# Tracing a nanobody's interface, swap by swap

The target is a phosphopantetheine-binding protein from Acetobacter senegalensis, possibly a single domain of it.

Target sequence: REIVEARTPAEAALLAVWREVLGHDTIGVTDNFFEVGGDSLSALRVLALSRQLHISVQIESVLKGIPIGDAIQEQCQADSTGLVNSVAEFTSIFTDMDASKDSK

Starting nanobody, numbered sequentially along the chain: QVQLQESGGGLVQPGGSLRLSCIASGRTSGLNDFGWFRQVPGKERTFVSGINWLVGIPYYVNSVKGRFTISRDRAKNTVYLQMNSLKPEDTAVYYCAAGPNVYNLNYWGQGTQVTVSS

Structure prediction before any mutation:
């Protein structure tokens, strides 16, 4: 299959996390985590390391095998609408009335 | 305020090497990611390489992986880009960028010219 490379800092950073956790470089931003050697334990390691690096990745995205490109787009969409899976999401709901900020 | 100052650009022959430096000053405590971008005249800036400040995990676009090495010196608030095996297509203005995360690289330097030609 074709290895699709990262084009943004966020994609490149998350790709580096996957490569670090899985121990190989044959991974692109359109790949399914489990099809490139991931399992439930390594998915938890990806989530933990991503949190340390301030990369917002939802646990459901990793567990469902959602590719990096889609996972990063998911985060960007959530930020623009103010929806996230954390305390920040809660706070942003209460500030949605200011529209231009999109409740974080 | 944060200021970023690049240095180390210049003219080199194909196959040559350059080392770029980016020194951060000001209120740098909130910066968690640094990166390098490059721009060819008439085209948009494109991402080249980045590094997480605390953990130190580097990340690259595929076209420079194996040739470029990003590193940081936390004591000097400096990020380096070692560019080896330079090609004419690497010719560009190189910009240092930094921010609180990979989604918000909000601070930019003035740029340093790298020219690779025979």

All structures and binding effects described here are computed predictions, and none has been measured.

## Step 1: Position 33

Swapping D to E at position 33, in the binder's CDR1, reduces predicted binding. D33 only grazes the target's L53, and with E33 the complex can no longer be modelled with confidence. The charge is the same, so the extra length may be the difficulty. The starting design remains the running best.

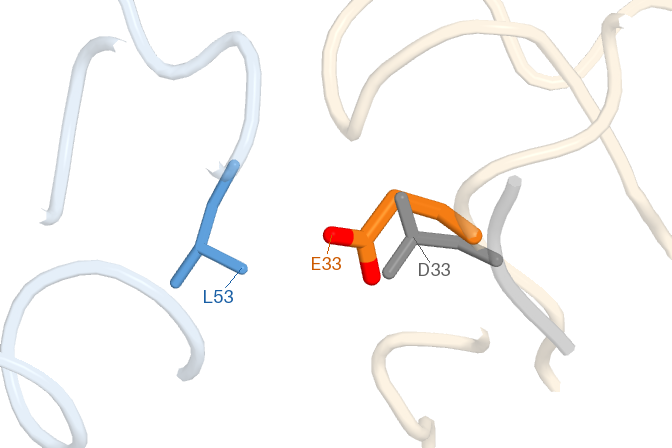
D to E at position 33 beside the target's L53, with the old side chain gray, the new one orange and target residues blue. Dashes in these pictures mark polar contacts in a single prediction; the discussion ignores those that don't recur across predictions.

## Step 2: Position 100

With P to M at position 100, in CDR3, predicted binding is essentially unchanged. Both side chains just brush the target's H54, so the longer, more flexible methionine appears to find nothing more to hold. The running best keeps P100.

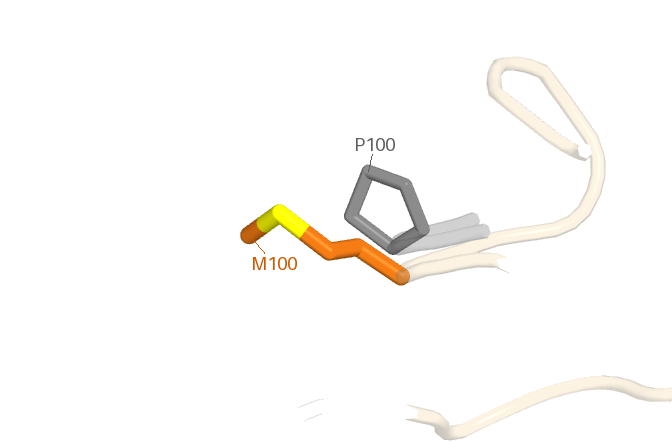
P to M at position 100, with no target residue near enough to be drawn.

## Step 3: Position 52

The swap of N to R at position 52, in CDR2, greatly reduces predicted binding. N52 rests against the target's L53, whereas the R52 variant has no reliable placement on the target. A long, charged side chain is plausibly a poor fit where a compact, neutral one meets a leucine. N52 stays.

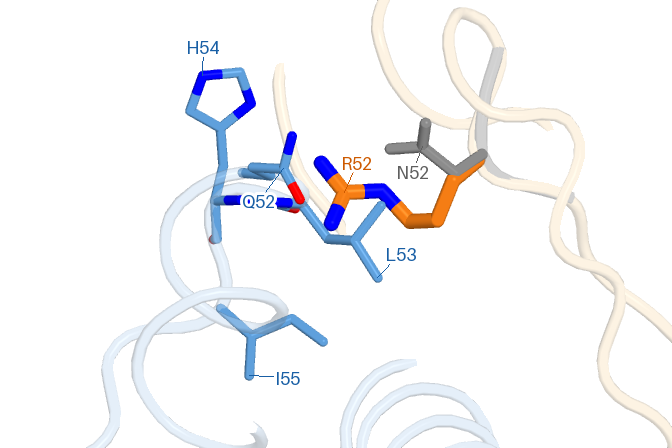
N to R at position 52, with the variant laid onto the earlier design's pose near the target's Q52, L53, H54 and I55.

## Step 4: Position 57

Changing I to L at position 57, in CDR2, improves predicted binding. I57 touches the target's L49, while L57 lies against A16 and V17 on another helix. The two side chains are equally large, but leucine branches farther from the backbone, which may help it reach this hydrophobic patch. The L57 variant becomes the running best.

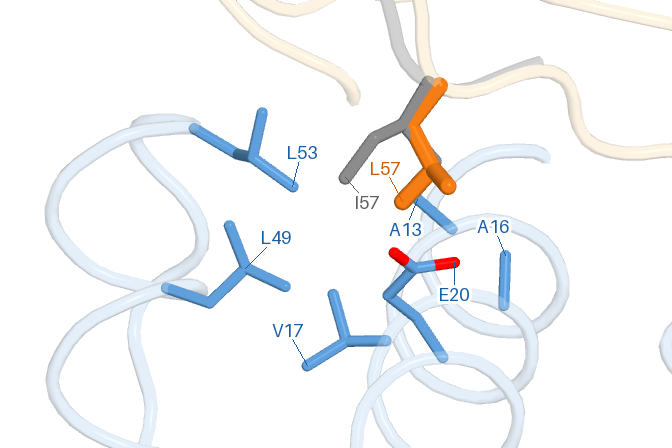
I to L at position 57 among the target's A13, A16, V17, E20, L49 and L53.

## Step 5: Position 52

After N to P at position 52, predicted binding is reduced. Proline still touches the target's L53, as asparagine does, so the contacts do not explain the drop. The loss of a polar amide or proline's restriction of the CDR2 backbone could contribute. The swap is dropped.

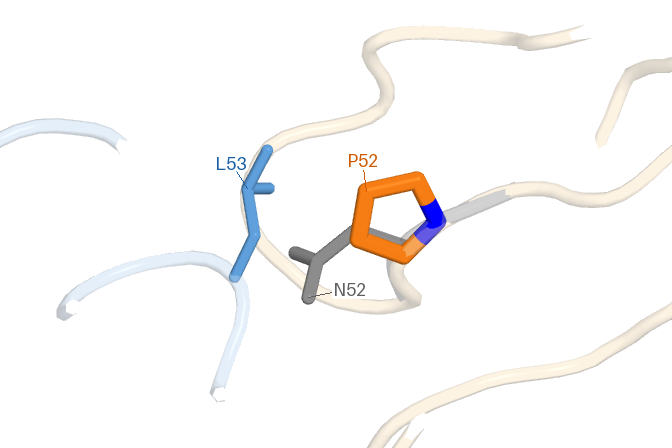
N to P at position 52 beside the target's L53, with the old binder laid onto the new pose.

## Step 6: Position 102

Swapping V to W at position 102, in CDR3, sharply reduces predicted binding. V102 sits against the target's P9 and A10, at the start of a helix, and with W102 the model cannot settle on a trustworthy complex. A spot that suits valine probably lacks room for tryptophan's double ring. The running best keeps V102.

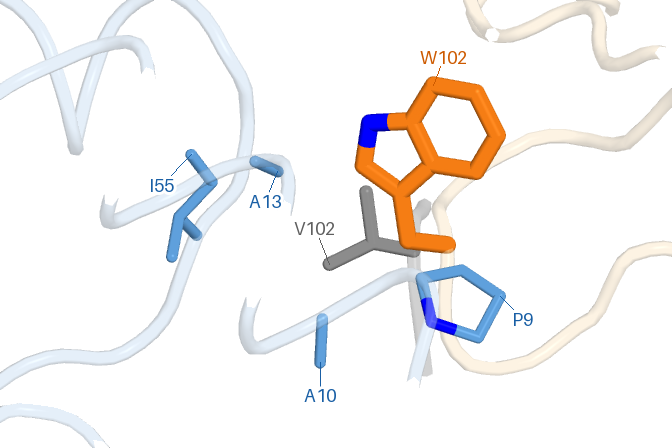
V to W at position 102 near the target's P9, A10, A13 and I55.

## Step 7: Position 57

With L to F at position 57, predicted binding is greatly improved. F57 keeps leucine's contacts with the target's A16 and V17 and adds E20, L49 and L53. The broad, nonpolar ring seems able to span both helices, where the smaller side chains favor one or the other.

Elsewhere, the binder's N52 gains a hydrogen bond to the backbone of the target's L53, and its V102 reaches the target's I55, suggesting a closer fit overall. F57 is carried into the new running best.

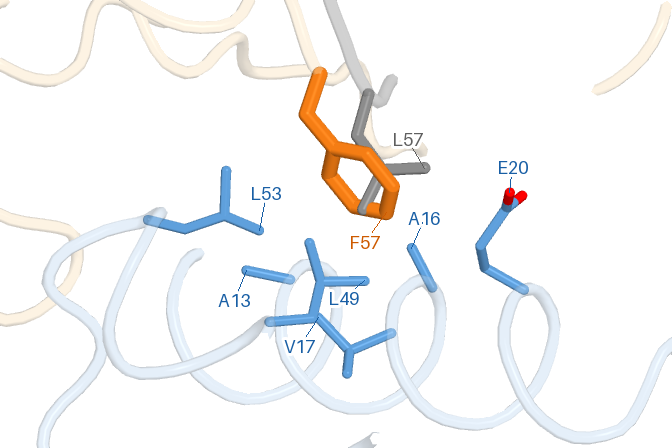
L to F at position 57 among the target's A13, A16, V17, E20, L49 and L53.

## Step 8: Position 102

The swap of V to I at position 102 greatly reduces predicted binding. I102 still meets the target's P9 and A10 but loses I55. The binder also gives up the hydrogen bond from N52, the contact of V55 with the target's Q52, and the packing of Y103 against the target's S56. Even one added carbon may be enough to unseat the neighboring loops, and V102 is retained.

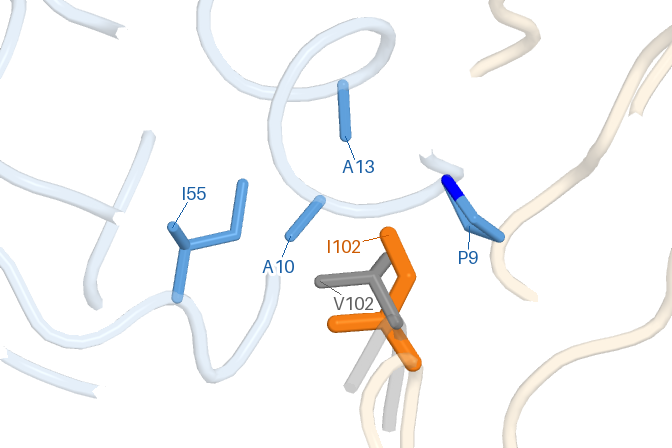
V to I at position 102 near the target's P9, A10, A13 and I55.

## Step 9: Position 102

Changing V to L at position 102 reduces predicted binding, though less severely than isoleucine does. L102 holds the target's A10 and I55 but leaves P9. Hydrogen bonds from the binder's N32 to the target's H54 and from N52 to the L53 backbone disappear. Tryptophan, isoleucine and leucine are all hydrophobic and all larger than valine, which points to limited space. The running best is unaltered.

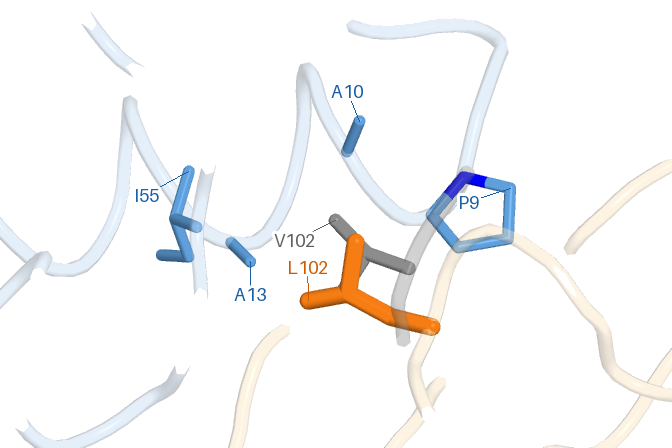
V to L at position 102 beside the target's P9, A10, A13 and I55.

## Step 10: Position 57

Swapping F to V at position 57 reduces predicted binding by a wide margin. Valine touches only the target's L53, giving up A16, V17, E20 and L49, and the binder's V55 loses the target's Q52. Like isoleucine, valine branches next to the backbone, and it is presumably too short to bridge the helices. F57 stays.

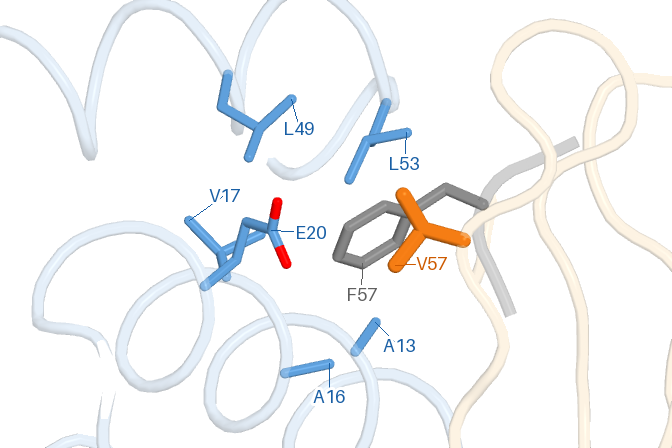
F to V at position 57 among the target's A13, A16, V17, E20, L49 and L53.

## Step 11: Position 33

With D to W at position 33, predicted binding is strongly reduced. Where aspartate skims the target's L53, tryptophan leans on P9, and the binder's Y59 picks up the target's A16. However, the binder's V55, F57 and V102 lose the target's Q52, V17 and I55, respectively. Taken with the glutamate result, this suggests that extra bulk here disturbs more useful packing nearby. The swap is discarded.

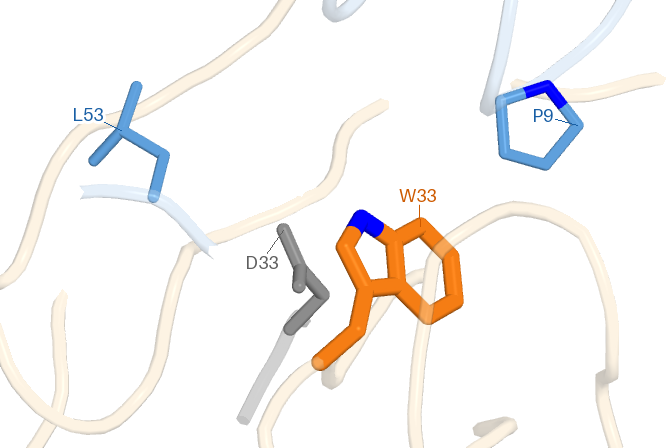
D to W at position 33 with the target's P9 and L53.

## Step 12: Position 59

The swap of Y to W at position 59, in CDR2, leaves predicted binding much reduced. Y59 lies along the target's P9, A12 and A13. W59 keeps the alanines but trades P9 for A16, and the binder's V102 loses the target's I55. Aromatic rings often pack well against proline, so tyrosine may have the shape that best covers this end of the helix. The running best keeps Y59.

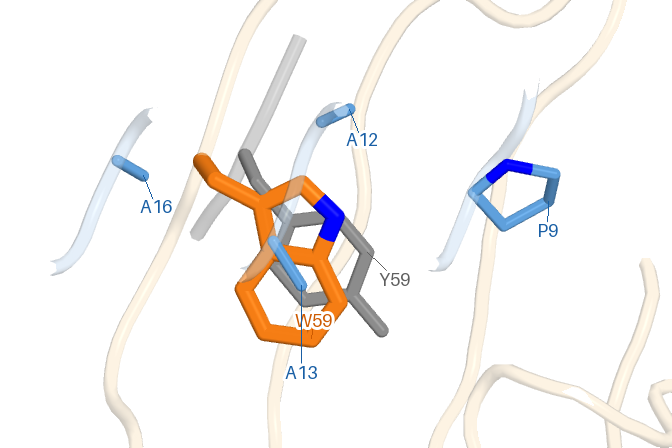
Y to W at position 59 along the target's P9, A12, A13 and A16.

## Step 13: Position 52

After N to A at position 52, predicted binding is reduced. Alanine still touches the target's L53 but has no amide to hydrogen-bond with its backbone. The binder's N32 also loses its hydrogen bond to the target's H54, and Y103 its packing against the target's S56. Since arginine and proline fare poorly too, the site seems to favor a compact polar side chain. N52 remains.

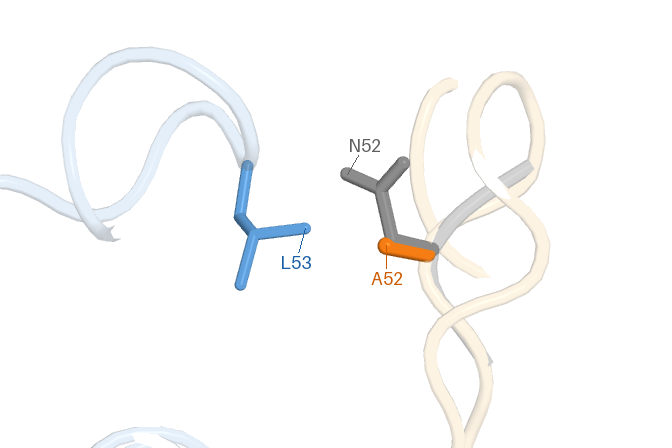
N to A at position 52 beside the target's L53.

## Step 14: Position 55

Changing V to Y at the binder's position 55, in CDR2, improves predicted binding. Tyrosine meets the same target residues as valine, Q52 and L53, while the binder's Y103 gains a contact with the target's C76. The larger side chain may cover this partly polar helix end more fully. The Y55 variant takes over as the running best.

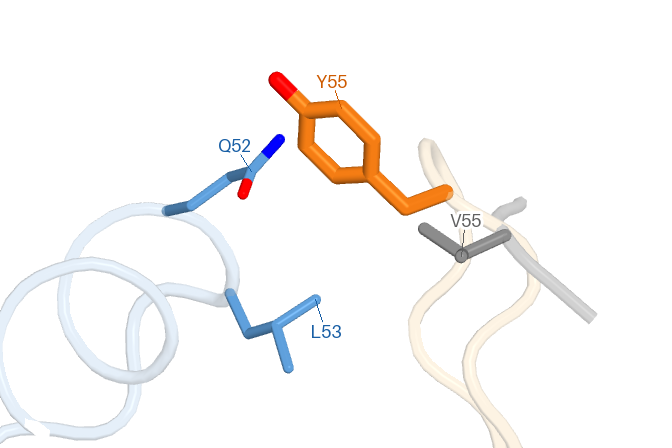
V to Y at position 55 against the target's Q52 and L53.

## Step 15: Position 55

Swapping Y to F at position 55 reduces predicted binding. The ring still rests on the target's Q52 and L53, so the contacts offer no explanation. Only the hydroxyl is removed, suggesting that a polar tip helps here, although no hydrogen bond from it is seen. Y55 is kept.

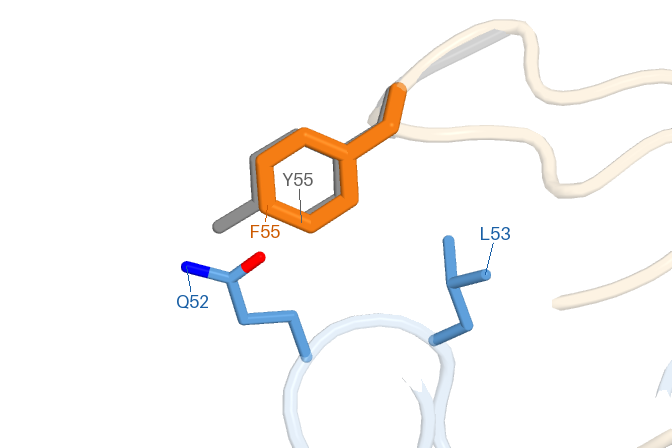
Y to F at position 55 against the target's Q52 and L53.

## Step 16: Position 55

With Y to G at position 55, predicted binding is steeply reduced. The contacts with the target's Q52 and L53 vanish, and glycine makes no lasting contact in their place. The binder's F57 regains the target's L49, which it does not hold in the running best, but this does not compensate. Removing the side chain probably uncovers the helix end and may loosen CDR2. The swap is dropped.

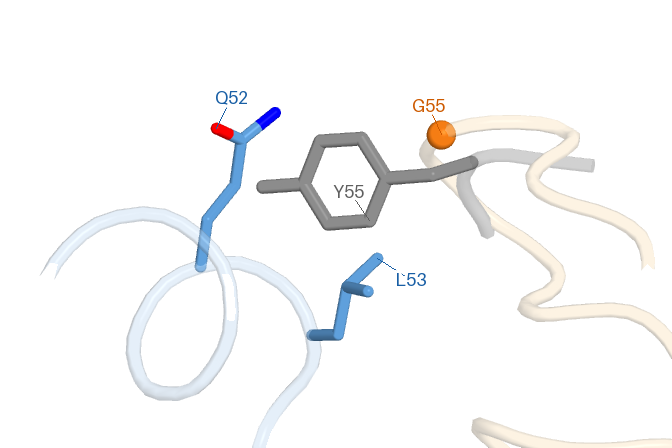
Y to G at position 55 near the target's Q52 and L53.

## Step 17: Position 59

The swap of Y to M at position 59 greatly reduces predicted binding. In place of tyrosine's fit against the target's P9, A12 and A13, there is no dependable model of the complex. Flexible methionine and bulky tryptophan both fall short, which suggests that hydrophobicity alone cannot replace tyrosine's shape or hydroxyl. Y59 stays.

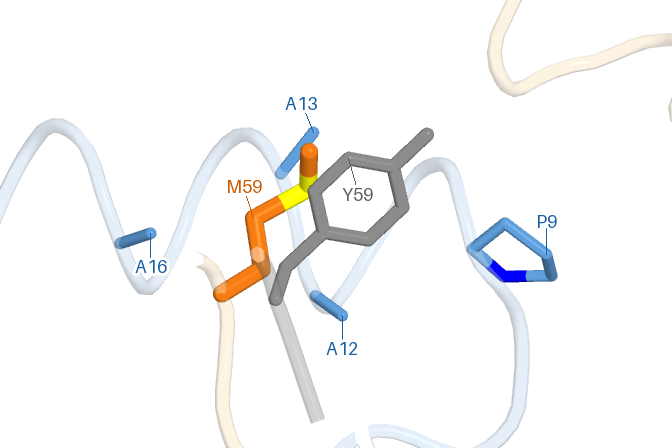
Y to M at position 59 near the target's P9, A12, A13 and A16.

## The resulting design

The best design overall comes from step 14. It differs from the start by V to Y at position 55 and I to F at position 57, the latter by way of leucine. Its predicted binding is greatly improved over the start, and its interface is modelled with confidence.

Final sequence: QVQLQESGGGLVQPGGSLRLSCIASGRTSGLNDFGWFRQVPGKERTFVSGINWLYGFPYYVNSVKGRFTISRDRAKNTVYLQMNSLKPEDTAVYYCAAGPNVYNLNYWGQGTQVTVSS

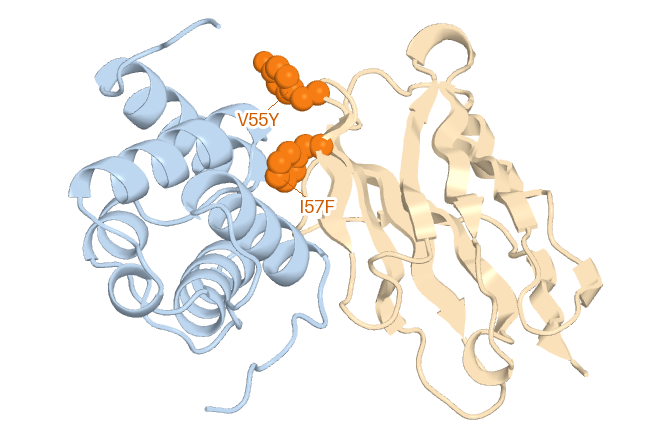
The whole final complex, with the target pale blue, the binder pale orange and the side chains that differ from the start as orange spheres.

## What this target wants from a binder

The predictions favor well-fitted aromatic side chains in CDR2: F57 across the target's A16, V17, E20 and L53, Y59 along P9, A12 and A13, and Y55, hydroxyl included, over Q52 and L53. Beside them they favor compact residues, with the binder's N52 hydrogen-bonding to the target's L53 backbone and V102 fitting against the target's P9, A10 and A13.

Other modelled contacts go untested by any swap. The binder's F37, F47 and L105 gather around the target's P9, and its Y103 touches the target's A10, Q75 and C76 and hydrogen-bonds to the S56 backbone. In the framework, N62 meets the target's E5, and K65 forms a salt bridge with the target's D25 despite the nearby positive charge of R19.

On the binder, the predictions argue against enlarging positions 33 or 102, shrinking 55 or 57, and replacing N52 or Y59, while methionine at 100 offers no gain. Added bulk is favored only where the target appears to have room for it, at binder positions 55 and 57.